# Designing a minibinder against an RNA polymerase sigma factor

Target, an RNA polymerase sigma factor: MVSRAKSGEVAAYEELLRRYQRLAFRVAYVISGDTDEAEDVAQTAFVNAWLALSRFRAGASFRPWLLRIVANEAKNRGMAAARRRRFVLALAADEAHRPLVADPPDAALVTAERSEWLVDHLNRLREADRTVLTLRYALDLPEAEIAAALGCRRGTVKSRLHRALGRLRAQITTDQASDDGANPARGGDLP

Starting binder: MTKLEIYEVDAELIDGKIALLKNKIAEMSKNGKNKEEGIEMLKKAEKQAEELKELIEEEKKAQ

All structures and binding outcomes described here are inferred by computation, not measured.

## Helix 1 and its supporting positions

Trial 1. How do the changes L13E and Q48Y affect the starting binder?

Result: The variant is predicted to bind much more weakly, and no reliable pose emerges. Leu13, on binder helix 1, originally rests against target Tyr137 and Leu168, while Gln48 on helix 2 only grazes target Asp140. Placing a charge in the nonpolar site is a likely cost, though neither change is tested alone.

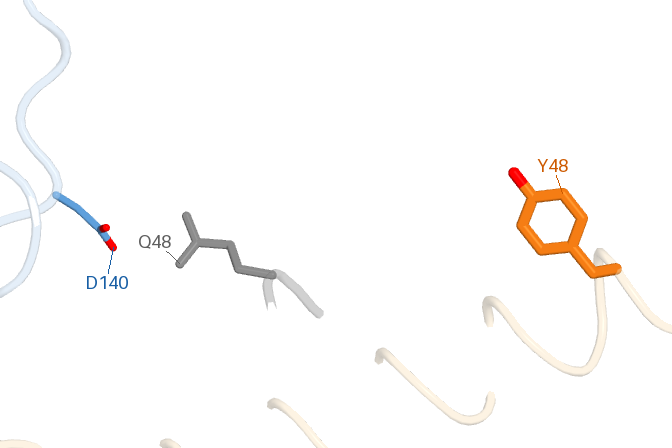
Q48Y overlaid on the earlier pose near target Asp140, with the old side chain gray, the new one orange and target residues blue. Throughout, dashed lines are the polar contacts of just the one model drawn; the text counts only contacts that most of the models share.

Trial 2. What happens with G16N and K44E?

Result: The calculation strongly disfavors the pair and cannot place the binder confidently. Binder Gly16 lies close to target Arg114 and Leu118, where asparagine may not fit. Binder Lys44 forms a salt bridge with target Asp140, which glutamate would probably repel.

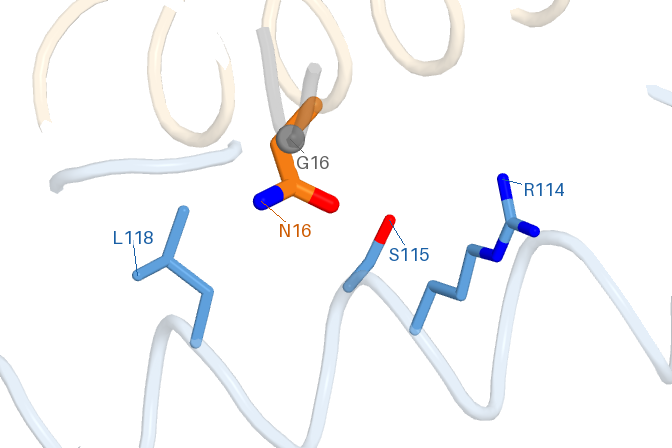
G16N beside target Arg114, Ser115 and Leu118.

Trial 3. How does the binder fare with I6T and N23Y?

Result: It is a far poorer predicted binder, with an uncertain pose. Binder Ile6 only brushes target His162 and Leu165, but binder Asn23 hydrogen-bonds to target Ser115. A bulky tyrosine may be unable to reproduce that short polar link.

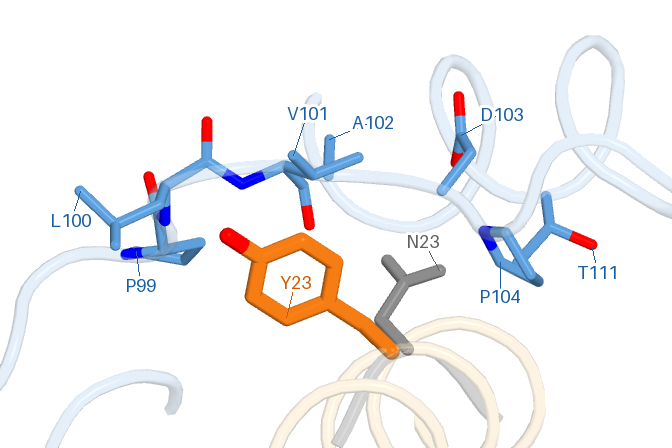
N23Y overlaid on the earlier pose, with target Pro99 through Pro104 and Thr111.

Trial 4. What do A19T and K33L do?

Result: They are predicted to diminish binding greatly, leaving no dependable pose. Binder Ala19 fits against target Thr111, Arg114 and Ser115, so branched threonine may crowd the site. Lys33, in the binder's loop, has no persistent contact to lose here.

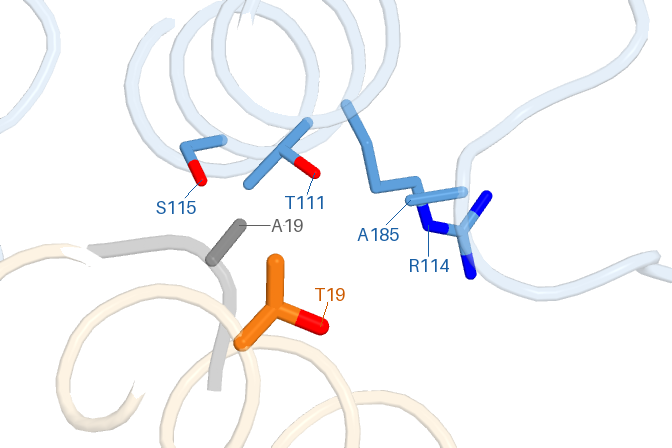
A19T among target Thr111, Arg114, Ser115 and Ala185.

## The middle of the binder and the target's Leu91 and Ser115 region

Trial 5. What is the effect of M28Y with G38L?

Result: The variant is predicted to bind much more tightly and becomes the running best, carrying both changes forward. Neither old residue touches the target consistently. Now the pose shifts, with Tyr28 on helix 1 brushing target Ala92 and Leu38 on helix 2 brushing target Leu91. Such light contacts hardly explain the gain. Leucine may steady the helix better than flexible glycine, but the two effects cannot be separated.

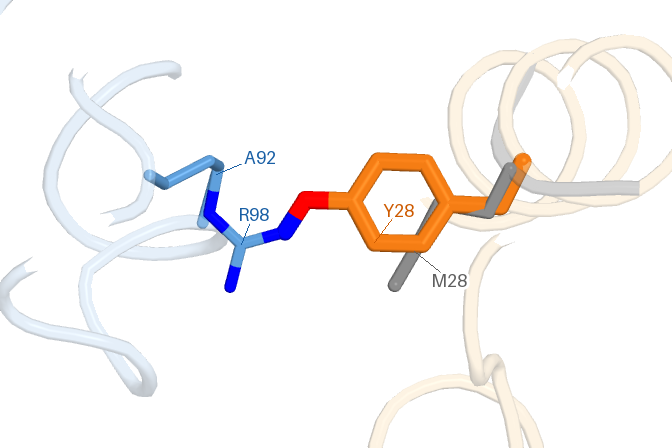
M28Y near target Ala92 and Arg98, with the old binder overlaid on the new pose.

Trial 6. How do D15S and N23M compare with the running best?

Result: They are heavily disfavored by the calculation, and the pose is unresolved. Binder Asp15 pairs with target Arg114, and binder Asn23 still bonds to target Ser115. Serine lacks the charge and methionine the amide, so either loss could matter.

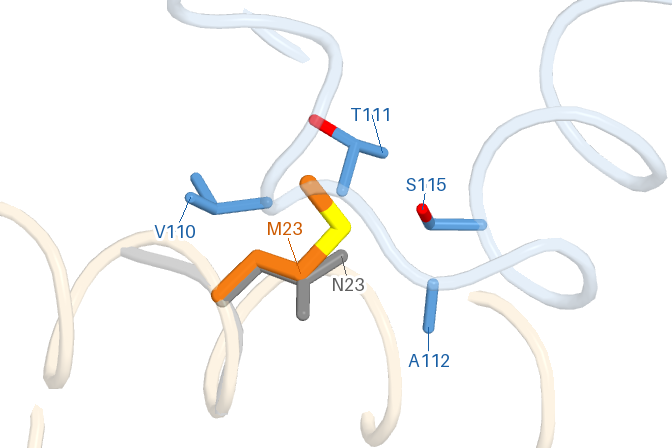
N23M overlaid on the earlier pose beside target Val110, Thr111, Ala112 and Ser115.

Trial 7. What if N23M comes with M41Q?

Result: Predicted binding is much weaker, with no trustworthy placement. Besides giving up the amide that bonds to target Ser115, this variant replaces Met41 on binder helix 2, which leans on target Leu91. Polar glutamine is probably a poorer partner for that leucine.

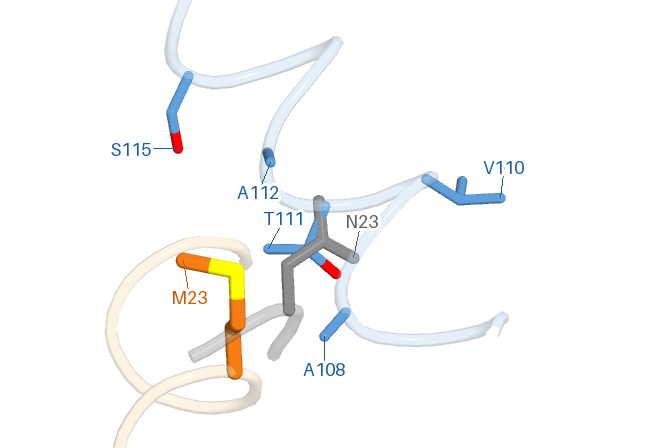
N23M with target Ala108, Val110, Thr111, Ala112 and Ser115.

Trial 8. What follows from N23L and E37P?

Result: The variant is a much poorer predicted binder and finds no convincing pose. Leucine is close to asparagine in size, but its side chain cannot hydrogen-bond to target Ser115. Binder Glu37 forms a salt bridge with target Arg22, although it also lies near the like-charged target Asp94. Proline removes that charge and may distort helix 2.

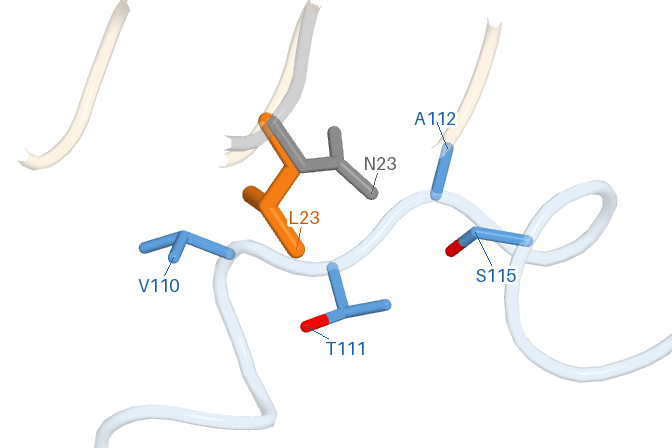
N23L overlaid on the earlier pose near target Val110, Thr111, Ala112 and Ser115.

## Helix 1 along target Tyr137 and Leu168

Trial 9. How does the calculation treat V9W and L20Y?

Result: It strongly disfavors them and yields no clear pose. Binder Val9 nestles against target Leu165, Leu168 and Arg169, and binder Leu20 against target Phe87, Val88, Leu91, Ser115 and Val119. Both sites are largely nonpolar, but aromatic rings may overfill them.

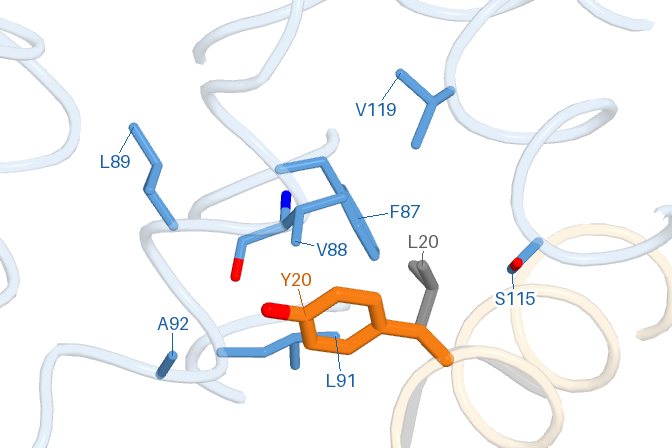
L20Y overlaid on the earlier pose, with target residues including Phe87, Val88, Leu91, Ser115 and Val119.

Trial 10. What comes of L13Y and K17F?

Result: The pair is predicted to diminish binding sharply, and the binder's position becomes uncertain. Tyrosine may be too large for the place binder Leu13 occupies beside target Tyr137 and Leu168. Binder Lys17 lies along target Leu91 and Tyr137, hydrogen-bonds to that tyrosine's backbone and pairs with target Asp140. Phenylalanine can supply neither polar interaction.

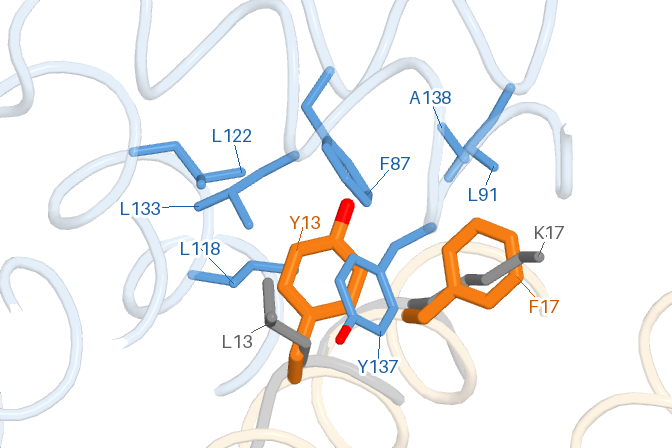
L13Y and K17F overlaid on the earlier pose, with target residues including Leu91, Leu118, Leu133 and Tyr137.

Trial 11. Where do V9M and D10E leave the design?

Result: They are predicted to boost binding, and both enter the running best. Binder Met9 keeps valine's contacts with target Leu168 and Arg169 but trades Leu165 for Ile172. Binder Glu10, like the aspartate before it, touches and hydrogen-bonds to target Tyr137. Longer, flexible side chains may ease the fit, though neither can take the credit alone. Elsewhere, binder Lys44 settles against target Asp140, while binder Met1, Ile14 and Ala19 loosen from target Arg169, Tyr137 and Ser115, respectively.

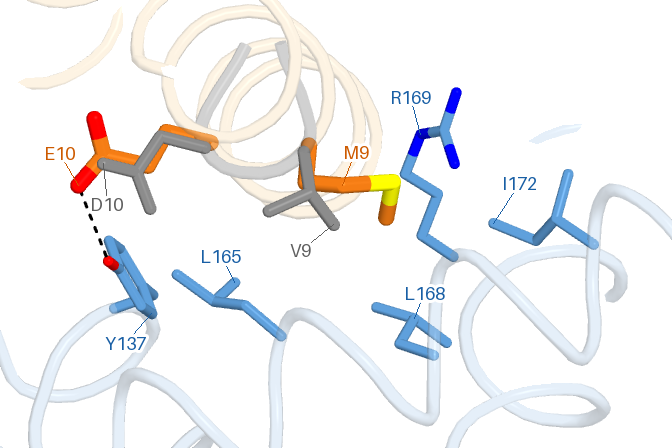
V9M and D10E with target Tyr137, Leu165, Leu168, Arg169 and Ile172.

Trial 12. How do L13A and I14L fare?

Result: The variant is predicted to bind far more weakly and lacks a reliable pose. Alanine probably leaves a gap where binder Leu13 meets target Tyr137 and Leu168. Binder Ile14 only skims Tyr137, making its replacement the less likely cause.

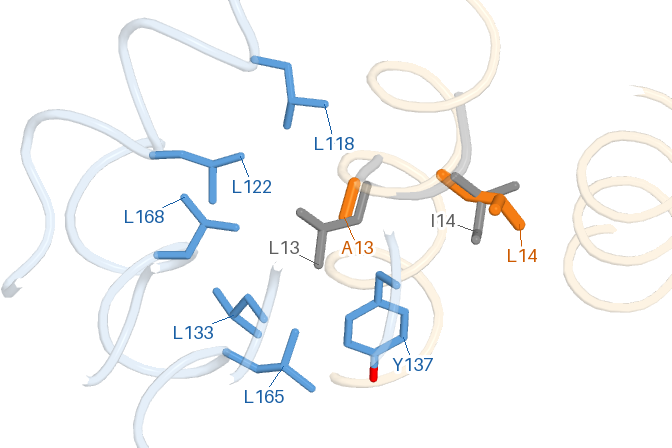
L13A and I14L overlaid on the earlier pose, with target residues including Leu133, Tyr137, Leu165 and Leu168.

## The binder's ends and the target's Leu165 region

Trial 13. What happens with M1S and Y28R?

Result: The calculation disfavors them by a wide margin. Binder Met1 covers target Leu165 and Gly166, whereas serine makes no lasting contact. Binder Arg28 gains a salt bridge to target Asp94, where tyrosine has no regular partner in the running best. The pose shifts, bringing binder Ile6 and Glu10 against target Leu165. These gains may fail to offset the lost methionine, or arginine may itself be costly.

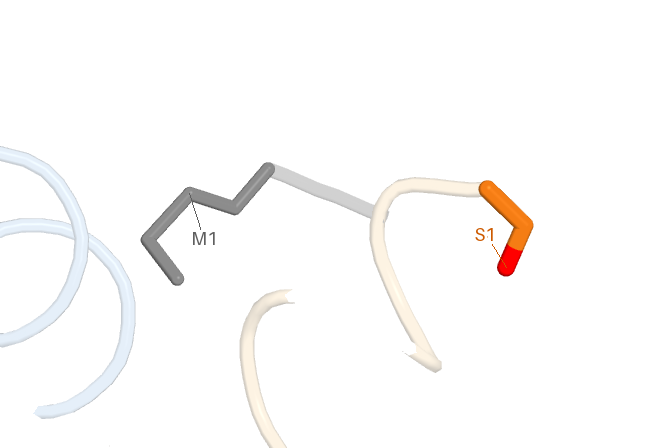
M1S with the old binder overlaid on the new pose and no target residue near enough to draw.

Trial 14. What do M9V and E58K do?

Result: The variant is a better predicted binder and becomes the running best with both changes. Restored binder Val9 regains target Leu165, releases Ile172 and keeps Leu168 and Arg169. Binder Glu10 also reaches target Leu165, and binder Ala19 returns to target Ser115. Position 58 on helix 2 has no sustained target contact before or after, so any effect is presumably indirect. Because the changes come together, valine is not shown to beat methionine.

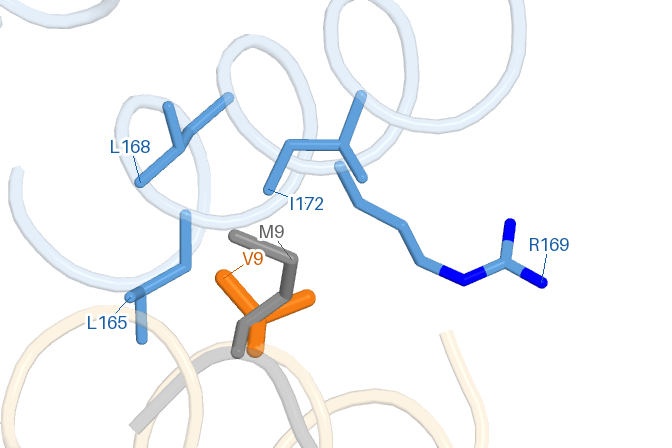
M9V beside target Leu165, Leu168, Arg169 and Ile172.

## The contact face of helix 1 and the charged rim

Trial 15. How does the design respond to G16V and K33N?

Result: It is predicted to bind more weakly. Binder Val16 presses on target Ser115 and Leu118, which glycine only grazes, and binder Leu13 reaches target Leu122. However, binder Glu12 loses target Trp117, and binder Ala19 loses target Arg114 and Ser115, suggesting that valine props the helix away. Asn33 also gives up the salt bridge that binder Lys33 now makes with target Glu95.

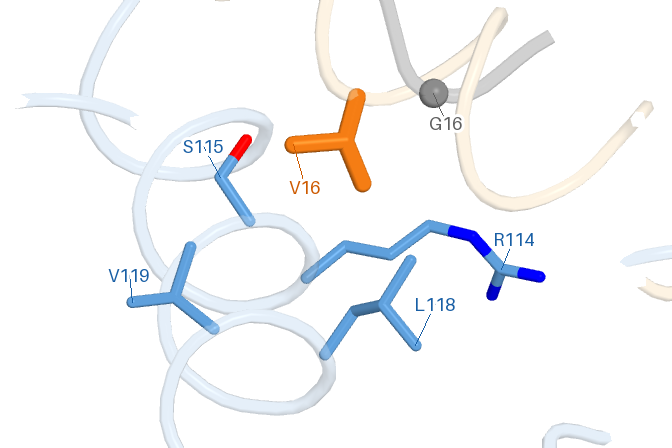
G16V with target Arg114, Ser115, Leu118 and Val119.

Trial 16. What if G16V is paired with N23M?

Result: The pair is predicted to diminish binding greatly, and no credible pose remains. Valine again adds bulk near target Leu118, but the previous trial retains a pose with it. That points to the loss of binder Asn23 and its bond to target Ser115, consistent with every replacement tried there.

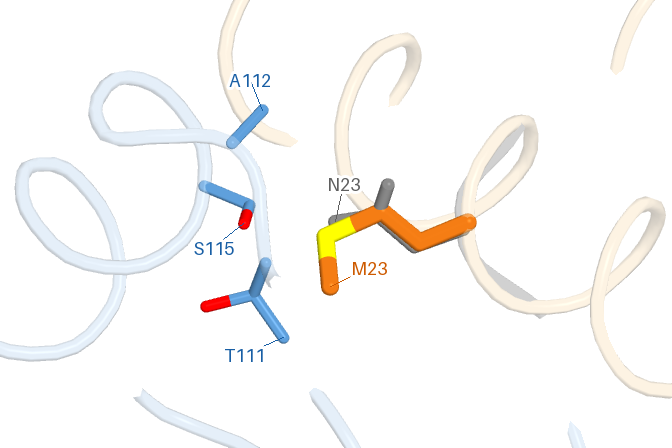
N23M overlaid on the earlier pose beside target Thr111, Ala112 and Ser115.

Trial 17. What is the effect of V9P with E37D?

Result: The variant is a far poorer predicted binder. Binder Pro9 keeps valine's contacts with target Leu165, Leu168 and Arg169, but may strain helix 1. The shorter binder Asp37 scarcely reaches target Arg22 and loses glutamate's salt bridges to Arg22 and Arg26. Binder Met1 moves from target Leu165 to His162, and binder Gln48 loses its hydrogen bond to target Asp140. New links from binder Leu13 and Lys17 to target Leu133 and Asp140, respectively, apparently do not compensate.

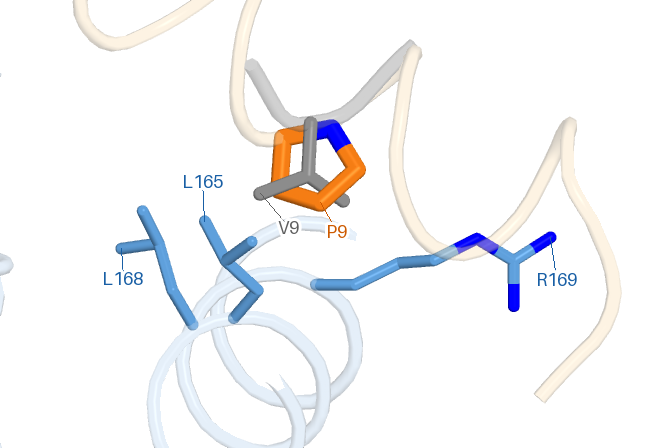
V9P against target Leu165, Leu168 and Arg169.

Trial 18. How do L13I and Y28N compare with the running best?

Result: Predicted binding is essentially unchanged, and neither change is kept. Binder Ile13 meets target Tyr137 and Leu168 as leucine does, suggesting that a similarly sized aliphatic side chain suffices. Binder Tyr28 hydrogen-bonds to target Asp94 in the running best, while asparagine only brushes it. Binder Val9 also slips off target Leu165.

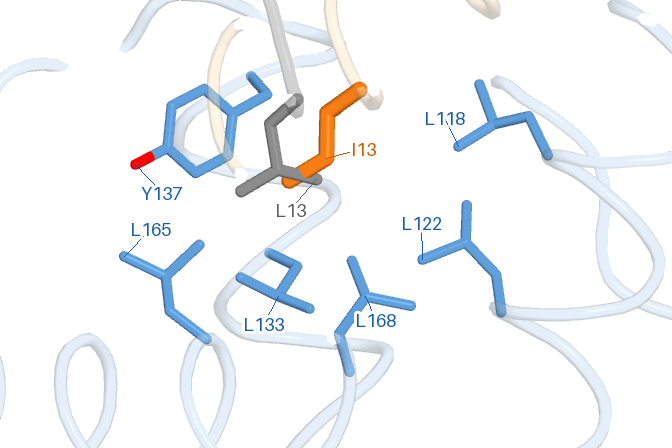
L13I among target Leu118, Leu122, Leu133, Tyr137, Leu165 and Leu168.

## The whole interface

The overall best design comes from trial 14. It differs from the start by D10E, M28Y, G38L and E58K, has a confidently modelled interface and is predicted to bind much more tightly.

Its sequence: MTKLEIYEVEAELIDGKIALLKNKIAEYSKNGKNKEELIEMLKKAEKQAEELKELIEKEKKAQ

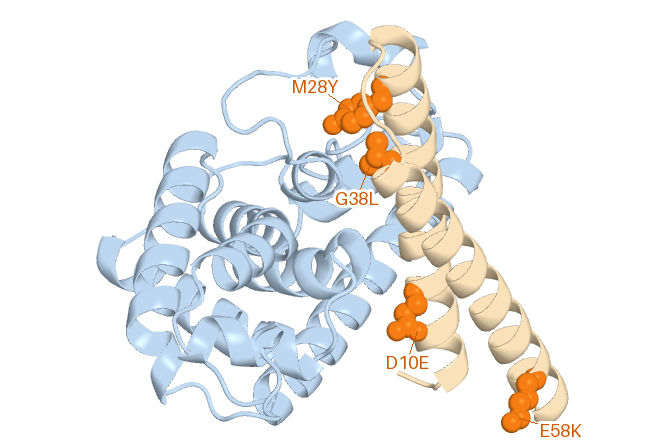
The final complex, with the target pale blue, the binder pale orange and side chains that differ from the start as orange spheres.

Since changes come in pairs, preferences at single positions remain inferences. The predictions favor a helix 1 with moderately sized nonpolar side chains: valine or methionine at 9 against target Leu168, leucine or isoleucine at 13 against target Tyr137, and leucine at 20 against target Leu91 and Val119. Binder Met1 extends this surface, while small Gly16 and Ala19 seem to let the helix lie close.

They also favor polar partners around this core: binder Asn23 for target Ser115, binder Glu10 and Lys17 for target Tyr137, binder Glu37 for target Arg22 and Arg26, and binder Lys33 and Lys44 for target Glu95 and Asp140, respectively. Binder Tyr28 and Leu38 together bring the largest predicted gain, although asparagine appears tolerated at 28.

The predictions argue against aromatic bulk at binder positions 9, 13, 17 and 20, a charged or very small residue at 13, larger residues at 16 and 19, any of the tested replacements for Asn23, and proline within either helix.